User: How does the starting design sit on its target, a class II aldolase/adducin N-terminal domain-containing protein from Pseudomonadota?

Target: MTSTEQTCRAELVLANHILANAGVLDAFGHVSVRHPDRDGHFLLSQSKAPELVQADDILEYDADAVPVDGVGRPQYSERFIHSEIYRARPDVLAICHHHSPSVMPFCVAGLPVVPVYQHGALIGRHVPMWDSRDEFGDTNLLVTNGAQGASLARALGSASMVLMRHHGATVVGLRLKEMVFRAVAACKNAEYQYRAMALGPVHGLTAGEIEMAAKVPPAAVDRAWDLWARDA

Starting binder: NKPLRDMLNFYKQEYEIYKESIGVPEDVVAANFQRVVSKNFRYMADKTGISEEELQELLDLLENGEYDKVLELAEELVEKYS

Predicted starting complex, target first:
């Protein structure tokens, strides 16, 4: 194992803990990163609550979400969310799937999540909704094979976040720290949007505001990560 | 033989997911299941110490949709190499 891979695995452990501490992840949900050295492969923990993930829980998967070392521990059944998005989006280096209580009401009500504050611009102008019924009819709502994962990846398209009807959400990023920042910001944005609905009509950011505010400086992302990693 | 038990446990988990796939066309679910399992068997073969003939028997049963027989053979192999 190279030092680059060792660093990547350590940062993935921190990302699990940061997202759990922030309330984005709970006992469920998962986060992954592309393998830094093996094209098409990705790193994802064994099936374990994110807060409890440690370095030896991190597994390597091939492009079809097949574990290459076969550790005999439970696998996330929904690992095909990650493999199929990585296949469809060569630019994506990190993925988080979650059931955050801030975002779930929108998945349940069929309402759009829109950017309503500065860092919410990171979710973009349009957050698509994936409805598994469109291709599969009634299911158990899980994404447990490549065809379901590919359907979700198509609904995501070029976006940075997709809502999953009655299930949760998936957030992507061009690097791990940026994806973690977006996931936290998206959940805060959904919370603000929800609370603002009780006060009256909600007004989202304009297209121009979204475009300009989405350009968050790398130093701001790093500052947030440094704080969150301290307590992880 | 921990690698062989790991291979058996992986098969059991994937087979349960396969059997519980509701609402997805069976040919789509089966193709995914066969691809994932065959790749795992090939990744694990050298680590388990099973013969090329034993690996091919597992793969042939899998390809033919004889999934309960795959399970039975994998369990037999775990005992044989224990």
């Amino acid at each position: 194992m190279t030092s680059t891979e060792q660093t990547c695995r350590a940062e993935l452990v921190l990302a699990n803990h940061i997202l759990a501490n922030a309330g984005v992840l709970d006992a469920f949900g998962h986060v992954s990163v592309r393998h830094p050295d093996r094209d098409g492969h990705f790193l994802l923990s064994q099936s374990k609550a994110p807060e409890l993930v440690q370095a030896d829980d991190i597994l390597e998967y091939d492009a079809d979400a097949v574990p290459v070392d076969g550790v005999g521990r439970p696998q996330y059944s929904e690992r095909f969310i990650h493999s199929e998005i990585y296949r469809a989006r060569p630019d994506v280096l990190a993925i988080c799937h979650h059931h955050s209580p801030s975002v779930m009401p929108f998945c349940v009500a069929g309402l759009p999540v829109v950017p309503v504050y500065q860092h919410g611009a990171l979710i973009g102008r349009h957050v698509p909704m994936w409805d598994s019924r469109d291709e599969f009819g009634d299911t158990n709502l899980l994404v447990t094979n490549g065809a379901q994962g590919a359907s979700l990846a198509r609904a995501l398209g070029s976006a940075s976040m997709v809502l999953m009807r009655h299930h949760g959400a998936t957030v992507v990023g061009l690097r791990l720290k940026e994806m973690v920042f977006r996931a936290v910001a998206a959940c805060k944005n959904a919370e603000y949007q929800y609370r603002a609905m009780a006060l009256g009509p909600v007004h989202g950011l304009t297209a121009g505001e979204i475009e300009m505010a989405a350009k968050v400086p790398p130093a701001a992302v790093d500052r947030a990560w440094d704080l969150w990693a301290r307590d992880a | 033989n921990k690698p062989l038990r790991d291979m058996l446990n992986f098969y059991k988990q994937e087979y349960e997911i396969y059997k519980e796939s509701i609402g997805v066309p069976e040919d789509v679910v089966a193709a995914n299941f066969q691809r994932v399992v065959s790749k795992n068997f090939r990744y694990m073969a050298d680590k388990t110490g099973i013969s090329e003939e034993e690996l091919q028997e597992l793969l042939d049963l899998l390809e033919n949709g004889e999934y309960d027989k795959v399970l039975e053979l994998a369990e037999e192999l775990v005992e044989k190499y224990s």

Model: This 82-residue minibinder docks through two helices. On the first, Phe10 rests against the target's Pro67 and Gln75, Gln13 hydrogen-bonds to the Gln75 backbone, and Glu14 pairs with target Arg79. On the second, Asn32 and Val36 meet target Phe80, while Lys39 and Tyr43 face an acidic patch formed by target Asp62 and Asp64. All structures and binding effects here are inferred by computation, not observed.

User: Take that design as the incumbent, the best so far. What happens with alanine in place of the binder's Asp6 and glutamate in place of Gln13?

Model: Predicted affinity decreases sharply. In the incumbent, Asp6 lies along target residues Gly70 to Gly72 and Gln13 holds target Gln75. The mutant has no reliable placement, so the loss cannot be traced to either mutation.

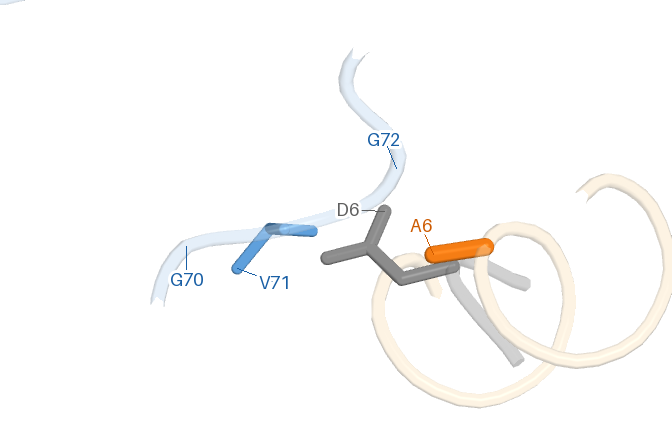
Alanine in place of Asp6 near Gly70, Val71 and Gly72, with the old side chain gray, the new one orange and target residues blue. Each close-up shows one of several predicted models, with close polar atoms joined by dashes; the text counts only contacts that most of the models share.

User: How about leucine in place of Gly23 and asparagine in place of Val24?

Model: The mutant scores far below the incumbent. These loop residues originally only graze the target, Gly23 near Phe136 and Asp138, Val24 near Asn145 and Gln148. With both replaced, the binder's position becomes uncertain.

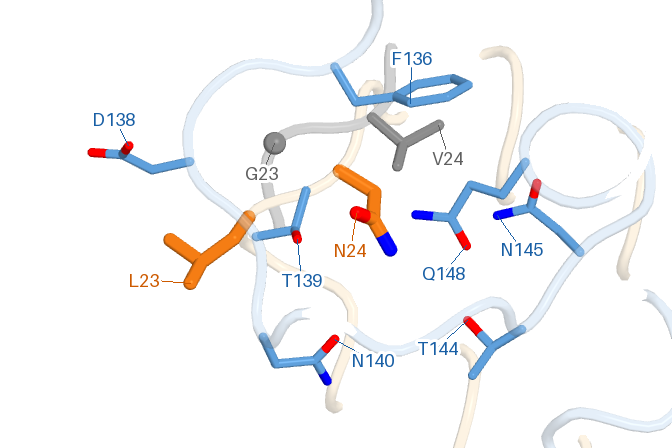
Leucine in place of Gly23 and asparagine in place of Val24, near target Phe136, Asp138, Asn145 and Gln148.

User: And phenylalanine in place of Ile22, with glutamine in place of Met44?

Model: The modelled interaction gets stronger, making this the incumbent. Where Ile22 skims the target, Phe22 leans on its Asn140, which also gains a hydrogen bond from the binder's Glu20 backbone. Position 44 shifts from target Gly70 to Val71. Either mutation could be responsible.

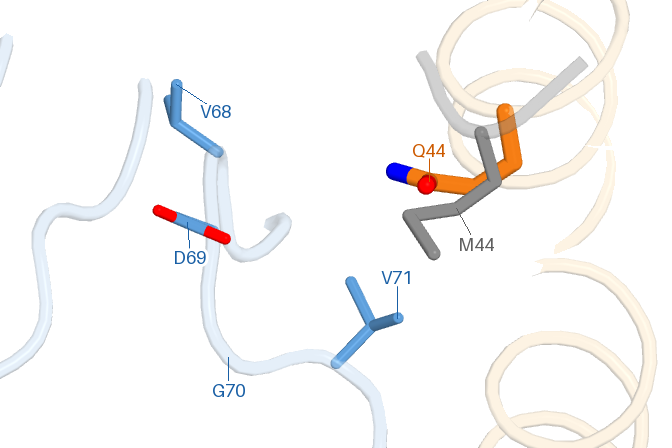
Glutamine in place of Met44, near target Gly70 and Val71.

User: What about aspartate in place of Lys39 and leucine in place of Tyr43?

Model: The pair is predicted to be harmless but no improvement, so the incumbent stays. Lys39's salt bridges give way to a like charge near target Asp64, and Leu43 lacks tyrosine's hydrogen bond to target Asp62. A new bond from binder Arg35 to the Asp64 backbone may compensate.

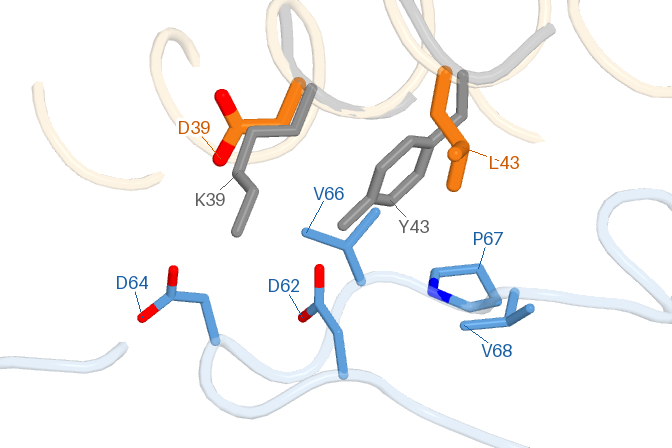
Aspartate in place of Lys39 and leucine in place of Tyr43, near target Asp62, Asp64 and Val66.

User: Alanine in place of Asn9?

Model: Predicted affinity increases, and the mutation is kept. Contacts don't explain it: Asn9 only brushes target Gly72, alanine makes no lasting contact, and the binder's Glu20 hydrogen bond disappears. Alanine's preference for helices may steady the binder.

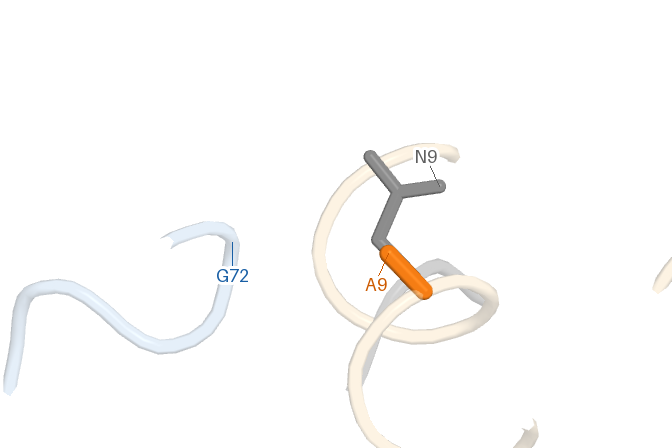
Alanine in place of Asn9, near target Gly72.

User: What does leucine in place of Gly23 do alone?

Model: It is predicted to be very harmful, leaving no dependable docking arrangement. Glycine sits lightly by target Phe136, Asp138 and Thr139. The loop may need its flexibility or small size, and this mutation could account for the earlier loop mutant's result.

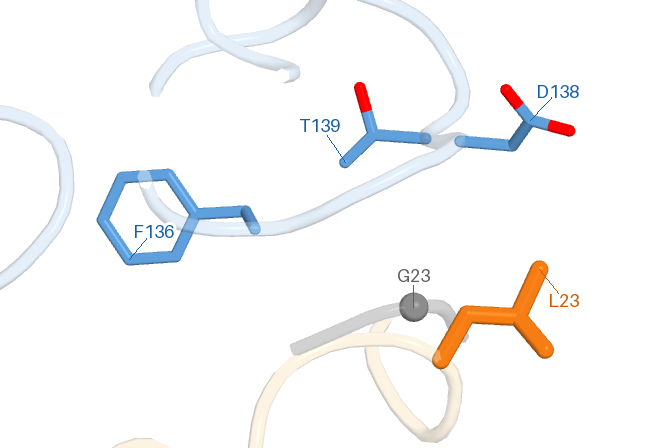
Leucine in place of Gly23, near target Phe136, Asp138 and Thr139.

User: Arginine in place of Tyr43?

Model: This scores above the incumbent and replaces it. Tyrosine's hydrogen bond to target Asp62 becomes a salt bridge, and arginine also bonds to the backbone of target Val66 and Pro67. A long, positive side chain seems well matched to an acid beside exposed backbone. The binder's Glu20 bond also returns.

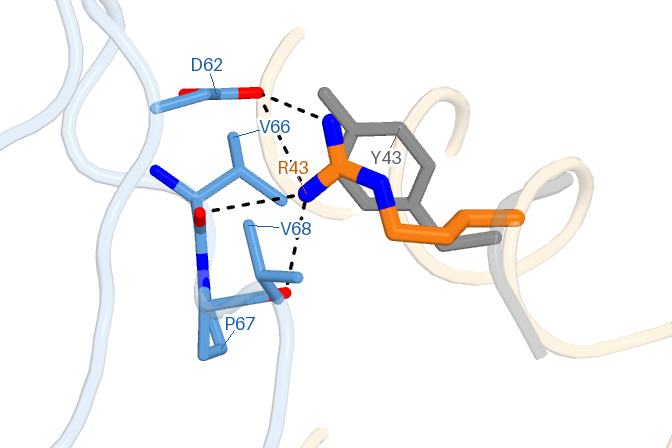
Arginine in place of Tyr43, near target Asp62, Val66, Pro67 and Val68.

User: Consider tyrosine in place of Asp6, histidine in place of Gln13 and leucine in place of Val24.

Model: The modelled interaction gets much weaker. Tyr6 and Leu24 touch more of the target, and His13 keeps the bond to target Gln75 while losing Pro74. However, binder Phe10 and Gln44 both leave target Val71, and the Glu20 bond goes. Bulkier side chains may disturb the overall fit, though none is singled out.

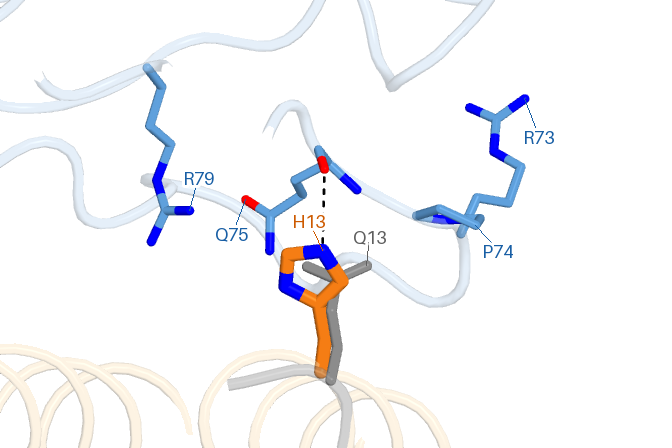
Histidine in place of Gln13, near target Pro74 and Gln75.

User: And asparagine in place of Val24 by itself?

Model: Predicted affinity decreases. Valine makes only glancing contact, whereas asparagine hydrogen-bonds to target Gln148. That bond may not repay the cost of drawing a polar group away from water.

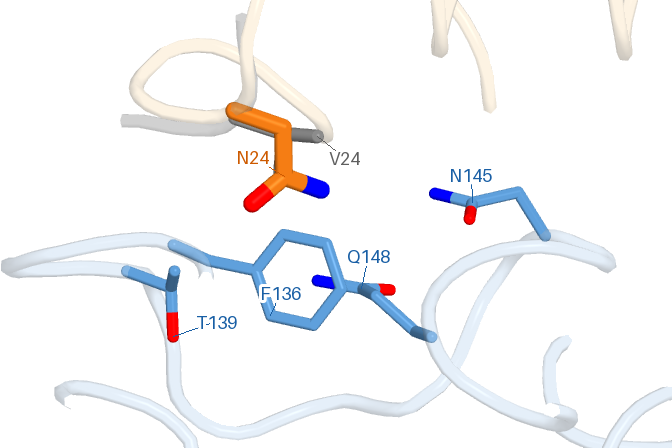
Asparagine in place of Val24, near target Thr139, Asn145 and Gln148.

User: What about arginine in place of Glu16, threonine in place of Ile17 and leucine in place of Asn40?

Model: Together they are predicted to be helpful, and all enter the incumbent. Leu40 settles against target Val66 and Val71, which asparagine hardly reaches. Thr17 keeps target Thr144 but loses Ser77, and position 16 has no steady contact either way. Covering the valines is a plausible source of the gain, but it is not isolated.

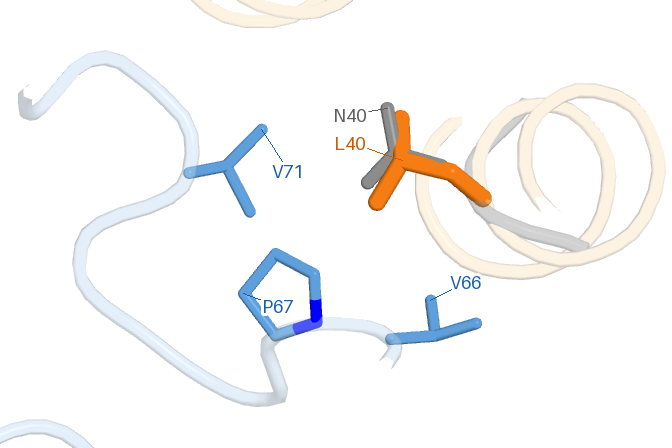
Leucine in place of Asn40, near target Val66, Pro67 and Val71.

User: Glutamate in place of Asp6, arginine in place of Val24 and valine in place of Pro25?

Model: The mutant scores far below the incumbent. Glu6 and Val25 keep their predecessors' contacts, but Arg24 leaves target Thr139 and Gln148 for Phe136 and the backbone of Arg133 and Asp134. Binder Asn32 loses target Phe80 and Asn145, suggesting that the rearranged loop unsettles the second helix.

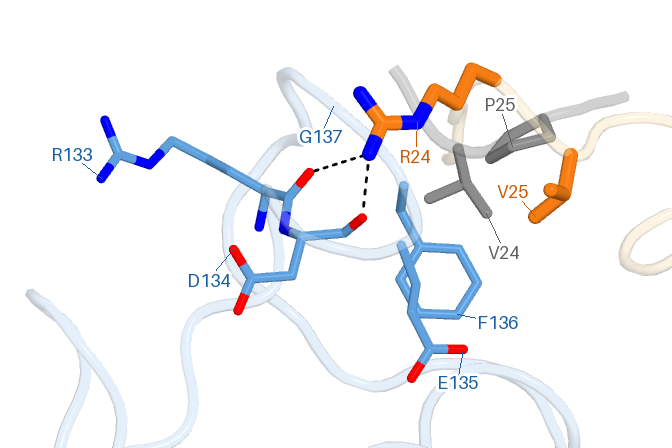
Arginine in place of Val24 and valine in place of Pro25, near target Arg133, Asp134 and Phe136, with the old binder laid onto the new pose.

User: Tryptophan in place of Val36?

Model: Predicted affinity decreases steeply. Valine spans target Val66 and Phe80, while tryptophan gives up Val66 for Asn145, and binder Asn32 loses Phe80. The large ring probably crowds a space that valine already fills.

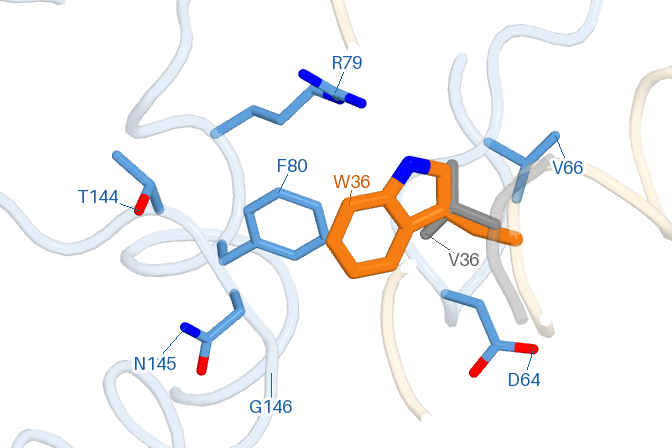
Tryptophan in place of Val36, near target Val66, Phe80 and Asn145.

User: How about serine in place of Asp6, tyrosine in place of Phe10 and lysine in place of Arg35?

Model: The mutant scores level with the incumbent, which stays. Ser6 adds a hydrogen bond to the target's Val71 backbone, but Tyr10 loses phenylalanine's contact with that valine. Lys35 preserves the salt bridge to target Asp64 while approaching the like-charged Arg87. Gains and losses may cancel.

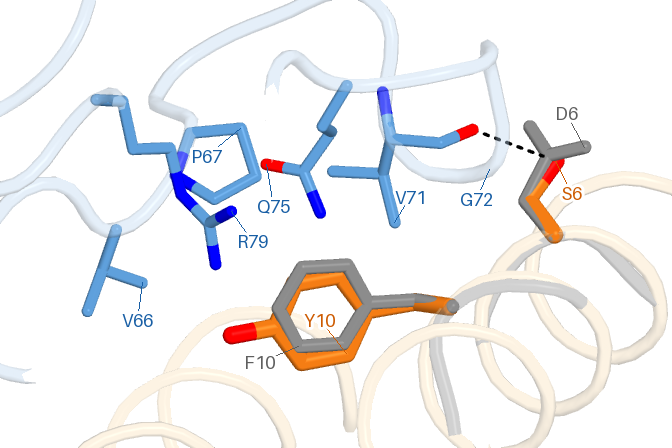
Serine in place of Asp6 and tyrosine in place of Phe10, near target Pro67, Val71 and Gln75.

User: Alanine in place of Pro25?

Model: The modelled interaction gets weaker. Proline rests on target Phe136, and alanine does not. Binder Asn32 also loses target Phe80 and its bond to Gly146, and Arg35 loses its salt bridge, so proline's rigidity may help position the second helix.

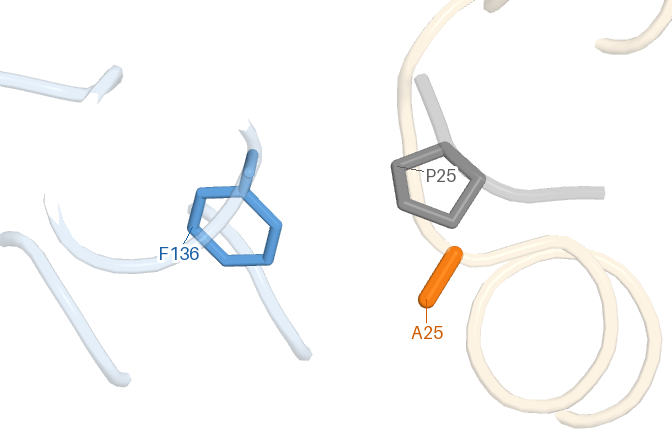
Alanine in place of Pro25, near target Phe136.

User: Glutamine in place of Val28, with asparagine in place of Leu40?

Model: This pair is predicted to be harmful. Gln28 sits closer than valine to target Ala147, but Asn40 only skirts the target valines that leucine covers. That fits a hydrophobic preference at position 40, although Gln28 could contribute.

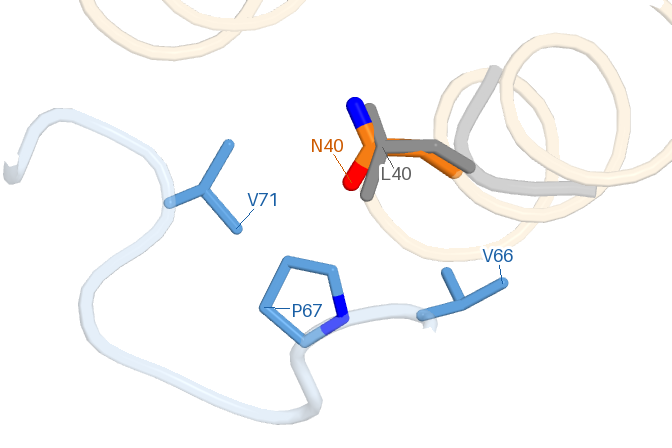
Asparagine in place of Leu40, near target Val66, Pro67 and Val71.

User: Leucine in place of Phe10?

Model: It scores far below the incumbent. Leucine still touches target Pro67, Val71 and Gln75, and only binder Leu40's contact with target Val66 is lost, which hardly explains such a drop. A flat aromatic ring may fill this surface better.

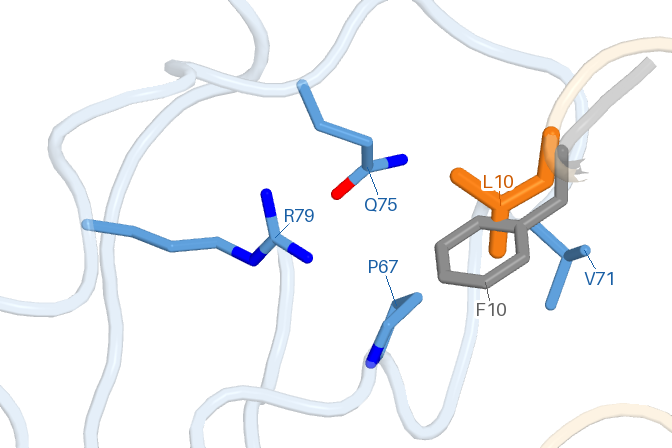
Leucine in place of Phe10, near target Pro67, Val71 and Gln75.

User: Glutamate in place of Asp6 and tryptophan in place of Phe10?

Model: Predicted affinity decreases. Trp10 keeps phenylalanine's partners, but Glu6 loses target Val71 and binder Asn32 loses target Phe80. The larger ring may shift the binder, though the two mutations are not separated.

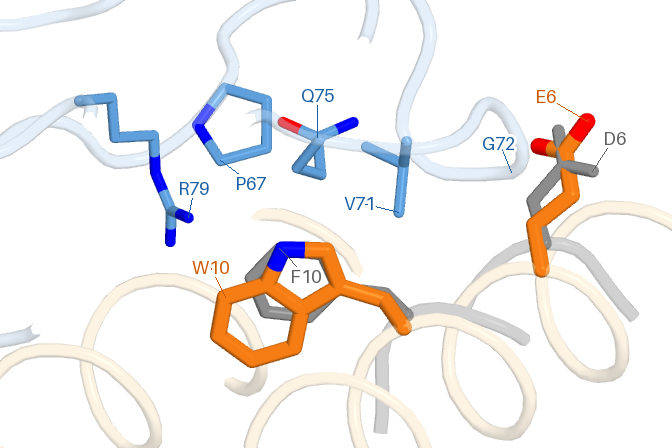
Glutamate in place of Asp6 and tryptophan in place of Phe10, near target Pro67, Val71, Gly72 and Gln75.

User: Which design comes out best?

Model: The incumbent carrying Ala9, Arg16, Thr17, Phe22, Leu40, Arg43 and Gln44. Its predicted affinity is far above the start's, and its interface is modelled with confidence.

Final binder: NKPLRDMLAFYKQEYRTYKESFGVPEDVVAANFQRVVSKLFRRQADKTGISEEELQELLDLLENGEYDKVLELAEELVEKYS

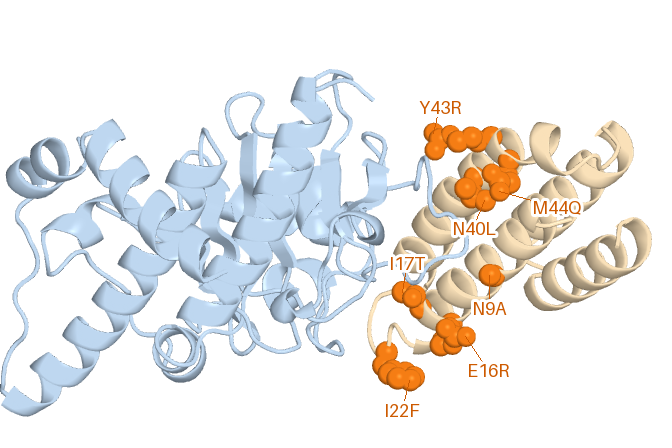
The final complex, with the target pale blue, the binder pale orange and side chains that differ from the start as orange spheres.

User: So what does this target want from a binder?

Model: The predictions favor a snug hydrophobic center over the target's Val66, Pro67, Val71 and Phe80. The binder supplies it with a phenylalanine-sized ring at position 10, a compact valine at 36 and probably leucine at 40.

Around that center, the target's Asp62 and Asp64 suit positive side chains, most clearly Arg43, with Arg35 and Lys39 alongside. Binder Gln13 and Asn32 hydrogen-bond to target backbone and Glu14 pairs with target Arg79, though none is varied alone. Alanine is favored at position 9, and the binder's loop does best with Phe22 beside target Asn140, followed by Gly23, Val24 and Pro25.

The predictions argue against leucine at 10 or 23, asparagine at 24, alanine at 25 and tryptophan at 36. Extra bulk or another hydrogen bond is not enough, especially when it dislodges contacts elsewhere.